The target is fumarylacetoacetate (FAA) hydrolase from Pseudomonadota.

Target sequence: MRWSTYVSPSDNKDRVGLVVGETIHGLAPGLTLIELLRMGGAALQDYAAAAIDRPSELIELSRASLRAPVPTPPSIRDFMAFEAHVKTSMRALNRELHPDWYQLPVFYFTNPVSARGAREAVKISPGSQAFDYELEVAAIIGSPGSDIAVEDARSHIAGFCLMADWSARDLQAREMQMGLGPSKGKDGAMSFGPFMVTPDELEERIVGHSHDMALSAFVNDKPYSSGNLADIYWSFAEMISYASRGTRLVTGDVIGSGTVGTGCIVELRTTSGPEAYPWLSEGDRVRLSADILGSIDVRIERGTEPLPLRR

Starting minibinder: MSLREFLKDKDLAGNDEKLFEFMRKILDDDDADPDDLALVAFLMDFMFFAFGPKFYNYFFKKR

Backbone model:
């Protein structure tokens, strides 16, 4: 099943819909995807069957005003699970990757209210001259849990979607010298969608603890990133198990994979030099894609001028 | 000299103290080149995994 949240043209309010081919079958107004997922059991399947038989409305997917599938997640944890991405940094330093990276999957918390739909324009962070994307996959939590064992973690996943972590690299660097963060370098926007895909749709792609799913990025139709979800070192099951340790995961929580190898401009500039991979500018089109998960396809807009902090 | 150029010089970049001092000079410069800042951000995400306690001692204890 493929589930979206879109702005209904009938009332200009968010609506949940089932994606069937190129058409969104809208549910009745007033239901959120989090509420639907909280019902549990066969509810998701029953609502899908009803949406096929008696949709509230039919919308073309290509023309829909999309939100993130979960427009305001309770939390977003963004992990660092791709070894290839880390090793590019180590090669640039001409140093070996320390064994400690293989001990724990690490993450940071980010801003849940910055979640955006797959086509919503993205503003450059105020004052940034080094604006970047990060090509990722997210898992969305269905069943809540705490201290979840790795072998049980998959049953807690409601679905997957494509994720973009928009990053102001120069702002990020300024913050990191304080020993805290990331914060302002990452908190402006996070794109998700176009839809959440339930795990049954990925069954044919299962490879070990992950999925054989090609990931790509284009900036102004030029190829930038090429990777595969199967290259992940820390599985979603392992990330969920660690994330749930000593706390709760709740319905709608987001677990981000981190950046796939080649999956951002700063990595590409590090390996291939700055001339082939300019930073994102006003008017740029960024298209991220993943097998089965669809595409994020956005325009980059000029950021606001930063207001002074001191008078 | 850019941080990219610095990293290509094995005598400079192979010296941990010189590397950390060069990166700190970039971070302390209000007018630093955005390309240098971006490379600092990318490397600093993983610096503890390359240098361990040396990174902490240089970047935080000297401030």
């Amino acid at each position: 099943m493929r589930w979206s949240t879109y702005v209904s043209p009938s009332d200009n309010k968010d609506r949940v819909g089932l994606v069937v081919g190129e058409t969104i079958h809208g549910l009745a107004p007033g239901l959120t995807l989090i509420e639907l997922l909280r019902m549990g059991g066969a509810a998701l399947q029953d609502y899908a069957a009803a949406a096929i038989d008696r949709p509230s409305e039919l919308i073309e997917l290509s023309r829909a005003s999309l939100r993130a599938p979960v427009p305001t997640p309770p939390s977003i944890r963004d992990f660092m699970a791709f070894e290839a991405h880390v090793k590019t940094s180590m090669r640039a330093l001409n140093r070996e990757l320390h064994p400690d990276w293989y001990q724990l999957p690490v993450f940071y918390f980010t801003n849940p209210v910055s979640a955006r739909g797959a086509r919503e324009a993205v503003k450059i962070s105020p004052g940034s001259q080094a604006f970047d994307y990060e090509l990722e996959v997210a898992a969305i939590i269905g069943s809540p849990g705490s201290d979840i064992a790795v072998e049980d973690a998959r049953s807690h996943i409601a679905g997957f979607c494509l994720m973009a972590d928009w990053s102001a690299r120069d702002l990020q660097a300024r913050e990191m010298q304080m020993g805290l963060g990331p914060s302002k370098g990452k908190d402006g926007a996070m794109s998700f969608g176009p839809f959440m895909v339930t795990p049954d749709e990925l069954e044919e792609r299962i490879v070990g603890h992950s999925h054989d799913m090609a990931l790509s990025a284009f900036v102004n139709d030029k190829p930038y990133s090429s990777g595969n979800l199967a290259d992940i070192y820390w599985s979603f099951a392992e990330m969920i198990s660690y994330a749930s340790r000593g706390t709760r995961l709740v319905t709608g929580d987001v677990i981000g994979s981190g950046t796939v190898g080649t999956g951002c401009i700063v990595e590409l500039r590090t390996t291939s030099g700055p001339e082939a991979y300019p930073w994102l500018s006003e008017g740029d089109r960024v298209r991220l894609s993943a097998d089965i998960l669809g595409s994020i396809d956005v325009r980059i807009e000029r950021g606001t001028e930063p207001l002074p902090l001191r008078r | 000299m850019s941080l990219r150029e610095f990293l290509k010089d094995k005598d400079l970049a192979g010296n941990d103290e010189k590397l950390f001092e060069f990166m700190r000079k970039i971070l302390d410069d209000d007018d630093a080149d955005p390309d240098d800042l971006a490379l600092v951000a990318f490397l600093m995400d993983f610096m503890f995994f390359a240098f361990g306690p040396k990174f902490y001692n240089y970047f935080f204890k000297k401030r």

All structures and outcomes here are computed, not measured: each effect comes from comparing the scores of predicted interfaces.

## Design 1

Q: In the binder, Gly14 grazes target Arg95, Phe46 rests against target Met80, Val86, Ser89 and Met90, and Phe60 against target Gln177 and Gly179. What does Gly14Trp/Phe46Asn/Phe60Tyr do?

A: It scores about the same, so the starting design stays. Trp14 reaches target Asn94, while Asn46 and Tyr60 hydrogen-bond to target Ser89 and the Met176 backbone, respectively. These gains may offset the lost packing on Met80 and Met90.

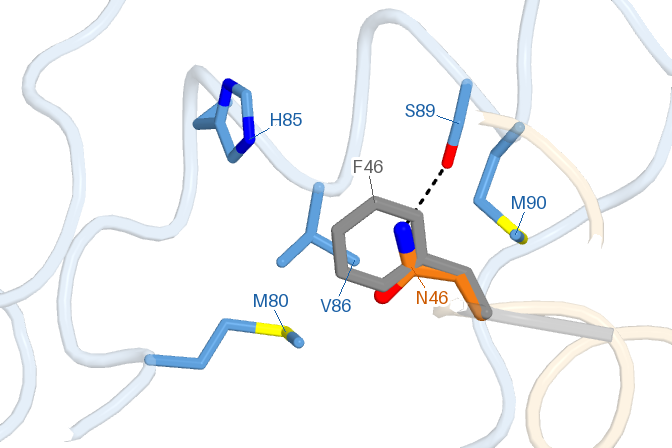
Phe46Asn near target Met80, Val86, Ser89 and Met90, with the old side chain gray, the new one orange and target residues blue. The close-ups each come from a single predicted structure, whose polar contacts are dashed; the description keeps to bonds found in a majority of the models.

## Design 2

Q: Binder Leu37 lies against target Asp170, Ala173 and Arg174; Phe42 nestles among target His85, Thr88, Ser89, Val266, Glu267 and Thr270; and Arg63 hydrogen-bonds to target Gln177. How does Leu37Tyr/Phe42Tyr/Arg63Lys fare?

A: It is predicted to bind far worse, and no reliable complex emerges. The closely surrounded positions 37 and 42 may lack room for tyrosine, though no single mutation can be blamed.

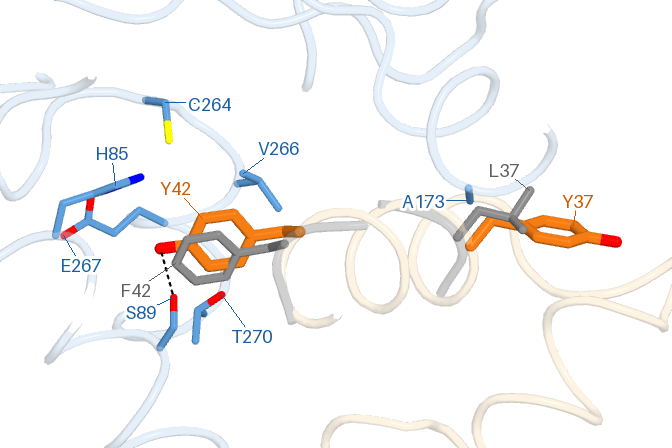
Phe42Tyr and Leu37Tyr with target His85, Ser89, Ala173, Val266 and Thr270.

## Design 3

Q: Binder Ala13 makes a backbone hydrogen bond to target Arg95, Ala50 touches target Met90 and Arg95, and Phe46 reaches target Met80. What follows from Ala13Trp/Phe46Val/Ala50Ile?

A: The design is inferior by the score. Trp13 meets target Asn94 and Ile50 adds target Leu93, but Val46 falls short of Met80. Valine may underfill this hydrophobic site, although its effect is not isolated.

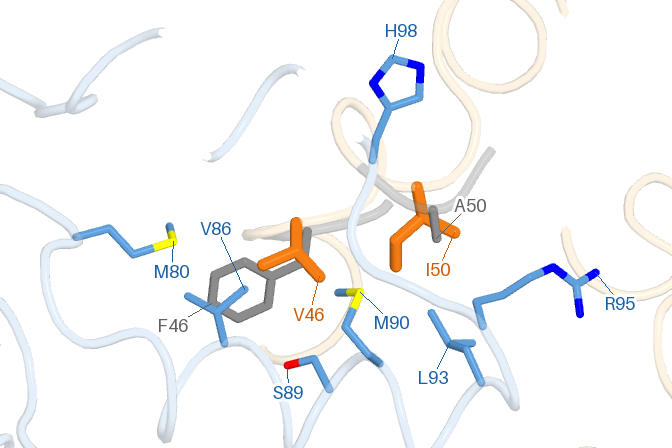
Phe46Val and Ala50Ile with target Met80, Val86, Met90, Leu93 and Arg95.

## Design 4

Q: Binder Arg4 touches target Pro274 and hydrogen-bonds to the target's Arg269 backbone, Phe46 sits by target Val86, and Arg63 bonds to target Gln177. Does Arg4His/Phe46Asn/Arg63His change the prediction?

A: The score is essentially unchanged, and the mutations are dropped. His4 keeps Pro274, but both arginines' hydrogen bonds disappear, suggesting that neither is essential. Asn46 again bonds to target Ser89, perhaps compensating for the missing ring.

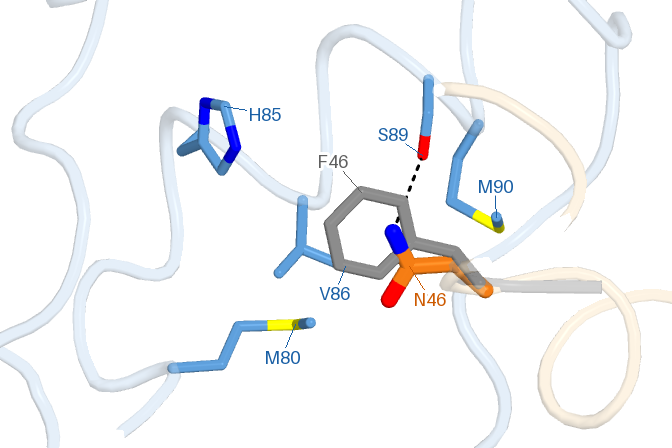
Phe46Asn among target Met80, His85, Val86, Ser89 and Met90.

## Design 5

Q: Binder Asp28 brushes target Gln177, Leu37 covers target Ala173 and its neighbors, and Phe60 leans on target Gln177 and Gly179. What happens with Asp28Leu/Leu37Ala/Phe60Leu?

A: Predicted binding is far weaker, and the binder cannot be placed with confidence. Shrinking residues 37 and 60 plausibly removes support along the target helix that carries Ala173 and Gln177.

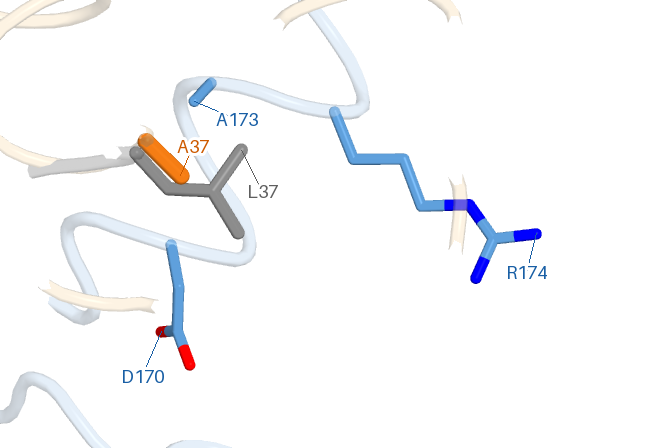
Leu37Ala beside target Asp170, Ala173 and Arg174.

## Design 6

Q: Backbone hydrogen bonds link binder Ala13 to target Arg95, and binder loop residues Asp29 and Asp30 to target Arg174. How does Ala13Tyr/Asp29Trp/Asp30Phe compare?

A: It is far inferior by the score, with no trustworthy structure to explain why. Aspartate often suits exposed turns, so two large aromatics might distort the loop that holds Arg174.

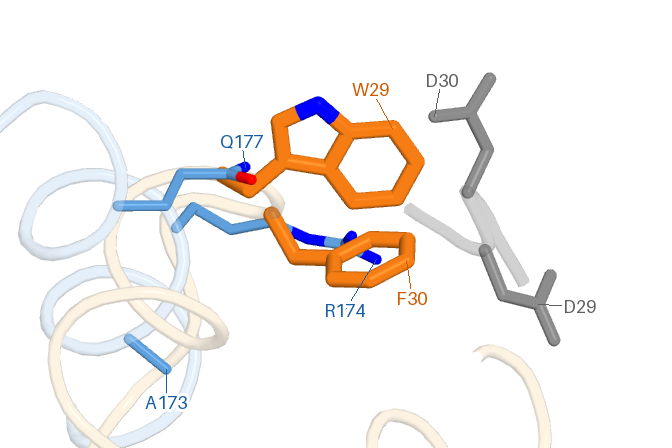
Asp29Trp and Asp30Phe, laid onto the earlier design's pose, near target Ala173, Arg174 and Gln177.

## Design 7

Q: Binder Gly14 lies near target Arg95, and Asp30 bonds to target Arg174. Binder Phe49 contacts target Leu97, Asp100 and Trp101, pairing backbones with His98. What does Gly14Asn/Asp30Pro/Phe49Tyr bring?

A: It is predicted to bind better and becomes the best design so far. Asn14 hydrogen-bonds to target Asn94 and makes a backbone bond to Arg95, while Pro30 and Tyr49 preserve their predecessors' contacts. The new bonds may help, as may a loop stiffened by proline.

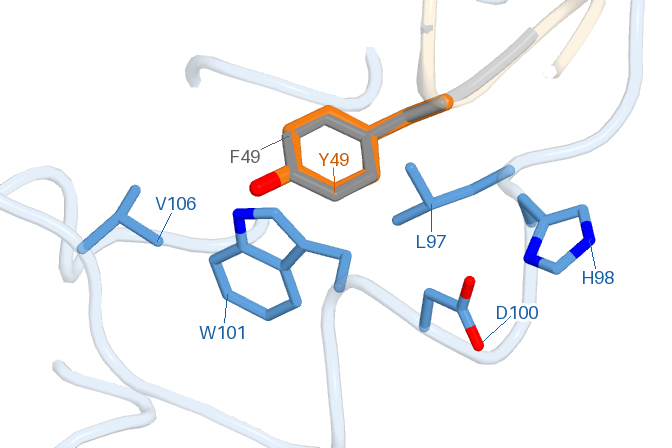
Phe49Tyr with target Leu97, His98, Asp100 and Trp101.

## Design 8

Q: Binder Arg4 bonds to target Arg269, Ala41 abuts target Gln172 and Ala173, Phe46 contacts target Met80, His85, Val86 and Ser89, and Tyr49 lies on target Trp101. What comes of Arg4Asp/Ala41Leu/Phe46Tyr/Tyr49Leu?

A: This design is predicted to bind far more weakly than Design 7, and its placement is uncertain. Crowding at 41 or 46, the lost ring at 49 and the reversed charge at 4 could all contribute.

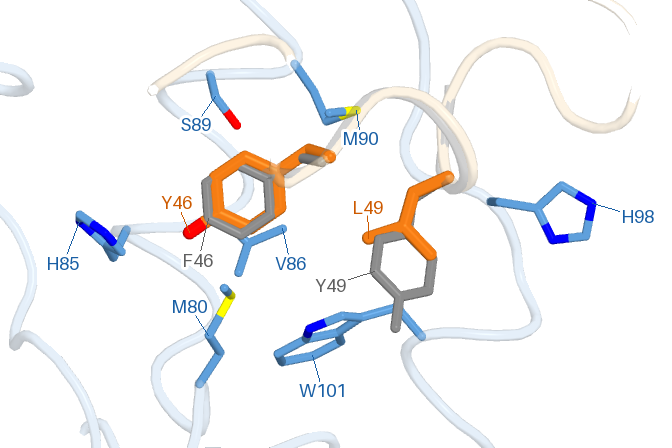
Phe46Tyr and Tyr49Leu with target Met80, Val86, His98 and Trp101.

## Design 9

Q: Binder Leu19 skims target Leu93 and Arg95, Leu27 presses on target Ala173 and Gln177, and Met44 on target Met176. Where does Leu19Gln/Leu27Asn/Met44Glu lead?

A: To worse predicted binding. Gln19 stays marginal, Asn27 loses Ala173, and Glu44 trades Met176 for a hydrogen bond to Gln177. That bond probably does not repay the lost nonpolar contact, since polar groups must shed water to enter an interface.

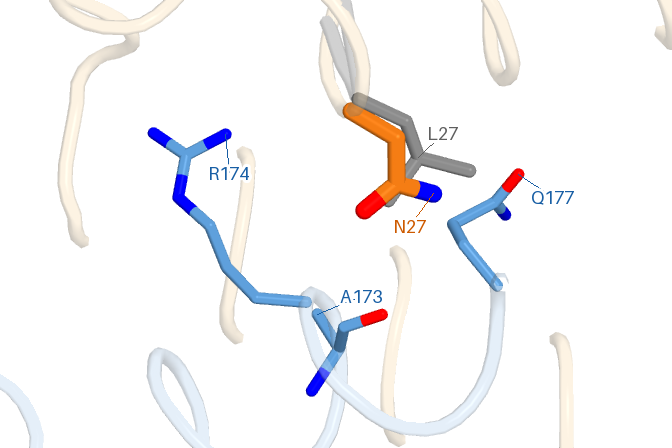
Leu27Asn beside target Ala173, Arg174 and Gln177.

## Design 10

Q: Binder Leu27 and Leu37 share target Ala173, while Leu43 contacts target Ser89 and Leu93, with binder Leu19 nearby. How does Leu19Ile/Leu27Val/Leu37Phe/Leu43Arg score?

A: It is far inferior to Design 7 and yields no dependable complex. Three mutations stay hydrophobic but change shape, which may spoil the fit, and Arg43 would bring a charge beside the nonpolar Leu93.

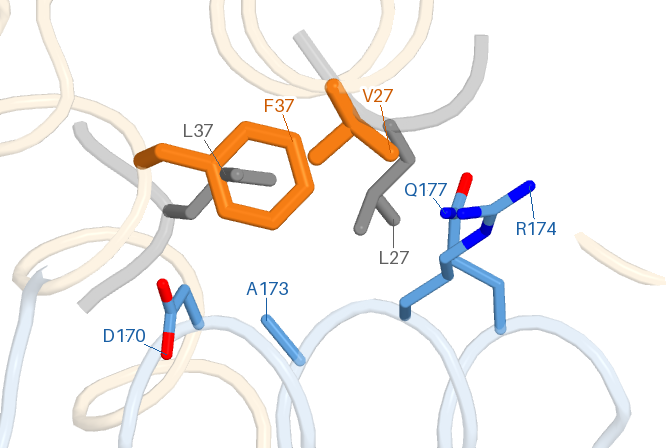
Leu37Phe and Leu27Val with target Asp170, Ala173, Arg174 and Gln177.

## Design 11

Q: On the binder's fourth helix, Leu37 and Ala41 face target Ala173, while Leu43 faces target Ser89 and Leu93. What is the effect of Leu37Glu/Ala41Val/Leu43Gln?

A: Binding is predicted to be far worse, with no clear docking arrangement. Glu37 might be repelled by target Asp170, and branched Val41 may fit poorly where alanine lets the helices approach closely.

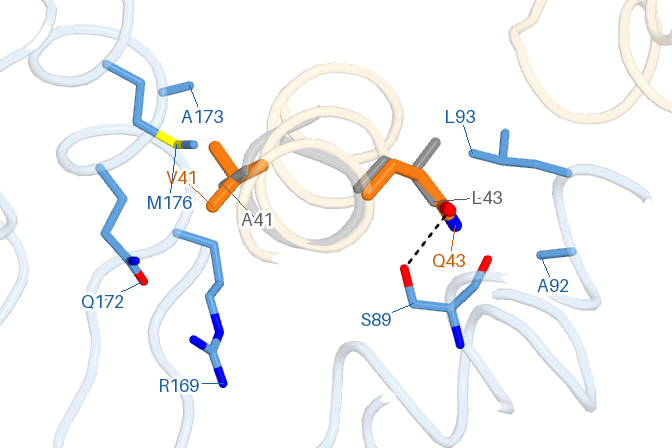
Ala41Val and Leu43Gln with target Ser89, Leu93, Gln172 and Ala173.

## Design 12

Q: Binder Ala13 has its backbone bond to target Arg95, Phe48 has no consistent partner, and Phe60 contacts target Gln177 and Gly179. What about Ala13Val/Phe48Tyr/Phe60Tyr?

A: Superior by the score, it replaces Design 7 as the best design so far. Val13 keeps the backbone bond and adds target Leu93, while Tyr48 lies against target Asp100 and hydrogen-bonds to it. Tyr60 only grazes Gln177 here, so the other two mutations seem likelier contributors.

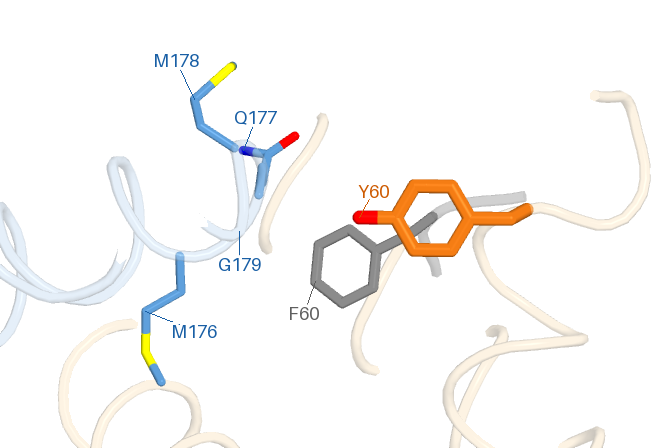
Phe60Tyr near target Met176, Gln177, Met178 and Gly179.

## Design 13

Q: Binder Asp29 makes a backbone bond to target Arg174, Leu39 touches target Thr270, and Ala50 meets target Met90 and Arg95. How does Asp29Ala/Leu39Tyr/Ala50Ser turn out?

A: It is predicted to bind more weakly than Design 12. Ala29 keeps its bond and Tyr39 gains one to the target's Arg269 backbone, but Ser50 loses Met90, and binder Met47 and Phe51 leave target Leu93. Reduced hydrophobic cover may outweigh the gains.

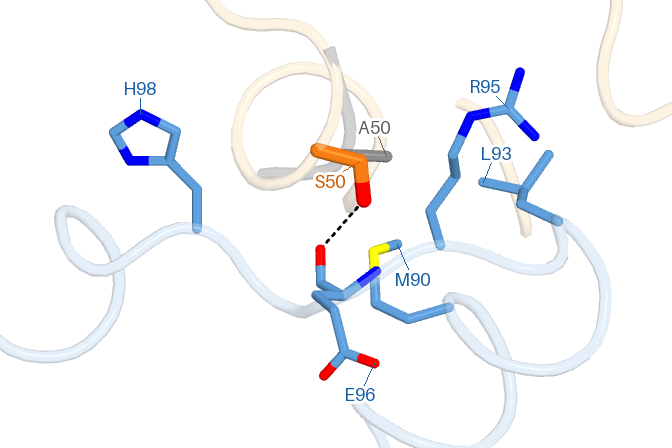
Ala50Ser with target Met90, Leu93 and Arg95.

## Design 14

Q: Binder Asp45 hydrogen-bonds to target Gln172 and touches Met176, whereas binder Asp11, Phe22 and Lys61 make no lasting target contact. What results from Asp11Glu/Phe22His/Asp45Ser/Lys61Ile?

A: It is predicted to bind more tightly and becomes the best design so far. The contacts do not explain this: Ser45 only brushes Gln172 and Met176, and the other three still lack steady partners. Removing a partly buried charge at 45 is one possibility.

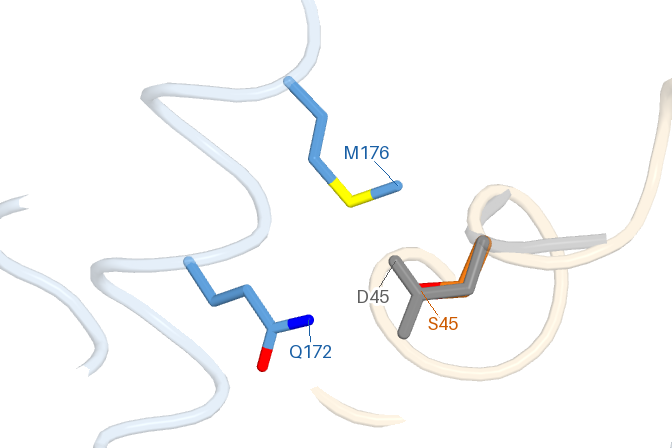
Asp45Ser beside target Gln172 and Met176.

## Design 15

Q: Binder Val40 touches target Ala173, Leu43 contacts target Ser89 and Leu93, and Tyr49 rests on target Leu97, Asp100 and Trp101. How does Val40Trp/Leu43Gln/Tyr49Asn perform?

A: It is predicted to bind far worse than Design 14. Trp40 adds target Met176 and Gln177, Gln43 bonds to Ser89, and Asn49 exchanges Asp100 for target Val86 and Met90. However, binder Leu27 loses its bond to Gln177, and binder Tyr60 and Phe51 lose Gln177 and Leu93, respectively. Tryptophan may displace its neighbors, and the amides may suit their nonpolar surroundings poorly.

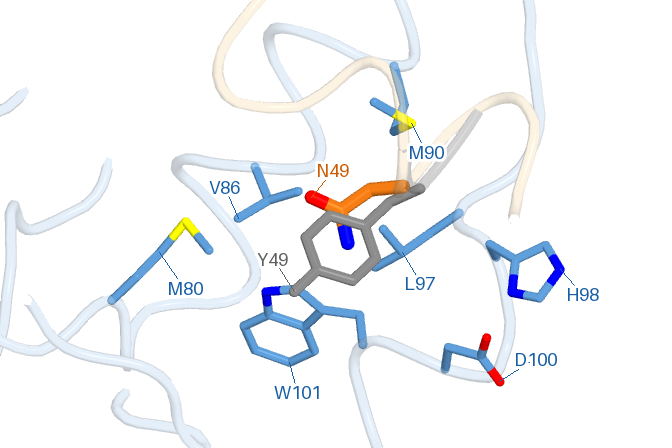
Tyr49Asn with target Val86, Met90, Leu97, His98 and Trp101.

## The overall best

Design 14 is the best overall, combining the mutations of Designs 7, 12 and 14. It is predicted to bind far better than the start, with a confidently modelled interface.

Final sequence: MSLREFLKDKELVNNDEKLFEHMRKILDDPDADPDDLALVAFLMSFMYYAFGPKFYNYFYIKR

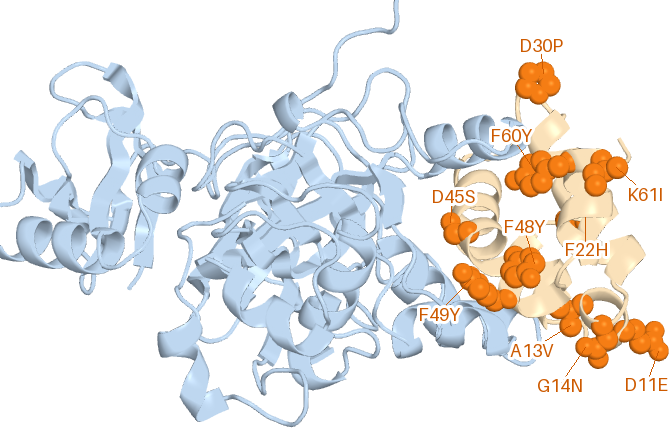
The final complex, with the target pale blue, the binder pale orange and side chains that differ from the start as orange spheres.

## What this target wants

The predictions favor a largely hydrophobic binder helix. Leu37 and a small Ala41 fit against target Ala173, Phe42 lies between target His85 and Val266, and Met44 covers target Met176. Binder Leu43, Ala50 and Phe51 cover the target's Ser89 to Arg95 stretch, and an aromatic at 49 rests on target Leu97 and Trp101. Position 46 retains phenylalanine, though asparagine appears tolerated.

Around this core, binder Leu27 and the loop at 29 and 30 make backbone bonds to target Arg174, and binder Asp16 and Asp35 form salt bridges with target Arg95 and Arg269. The favored combinations include Val13, hydrogen-bonding Asn14 and Tyr48, a rigid Pro30 and a small, neutral Ser45, although none is tested alone.

The predictions disfavor replacing Leu37: every design that does so scores far worse, always alongside other mutations. With the same caveat, they argue against enlarging Ala41, putting aromatics at 29 and 30, and making positions 27, 43, 44 or 50 polar, even where that adds a hydrogen bond.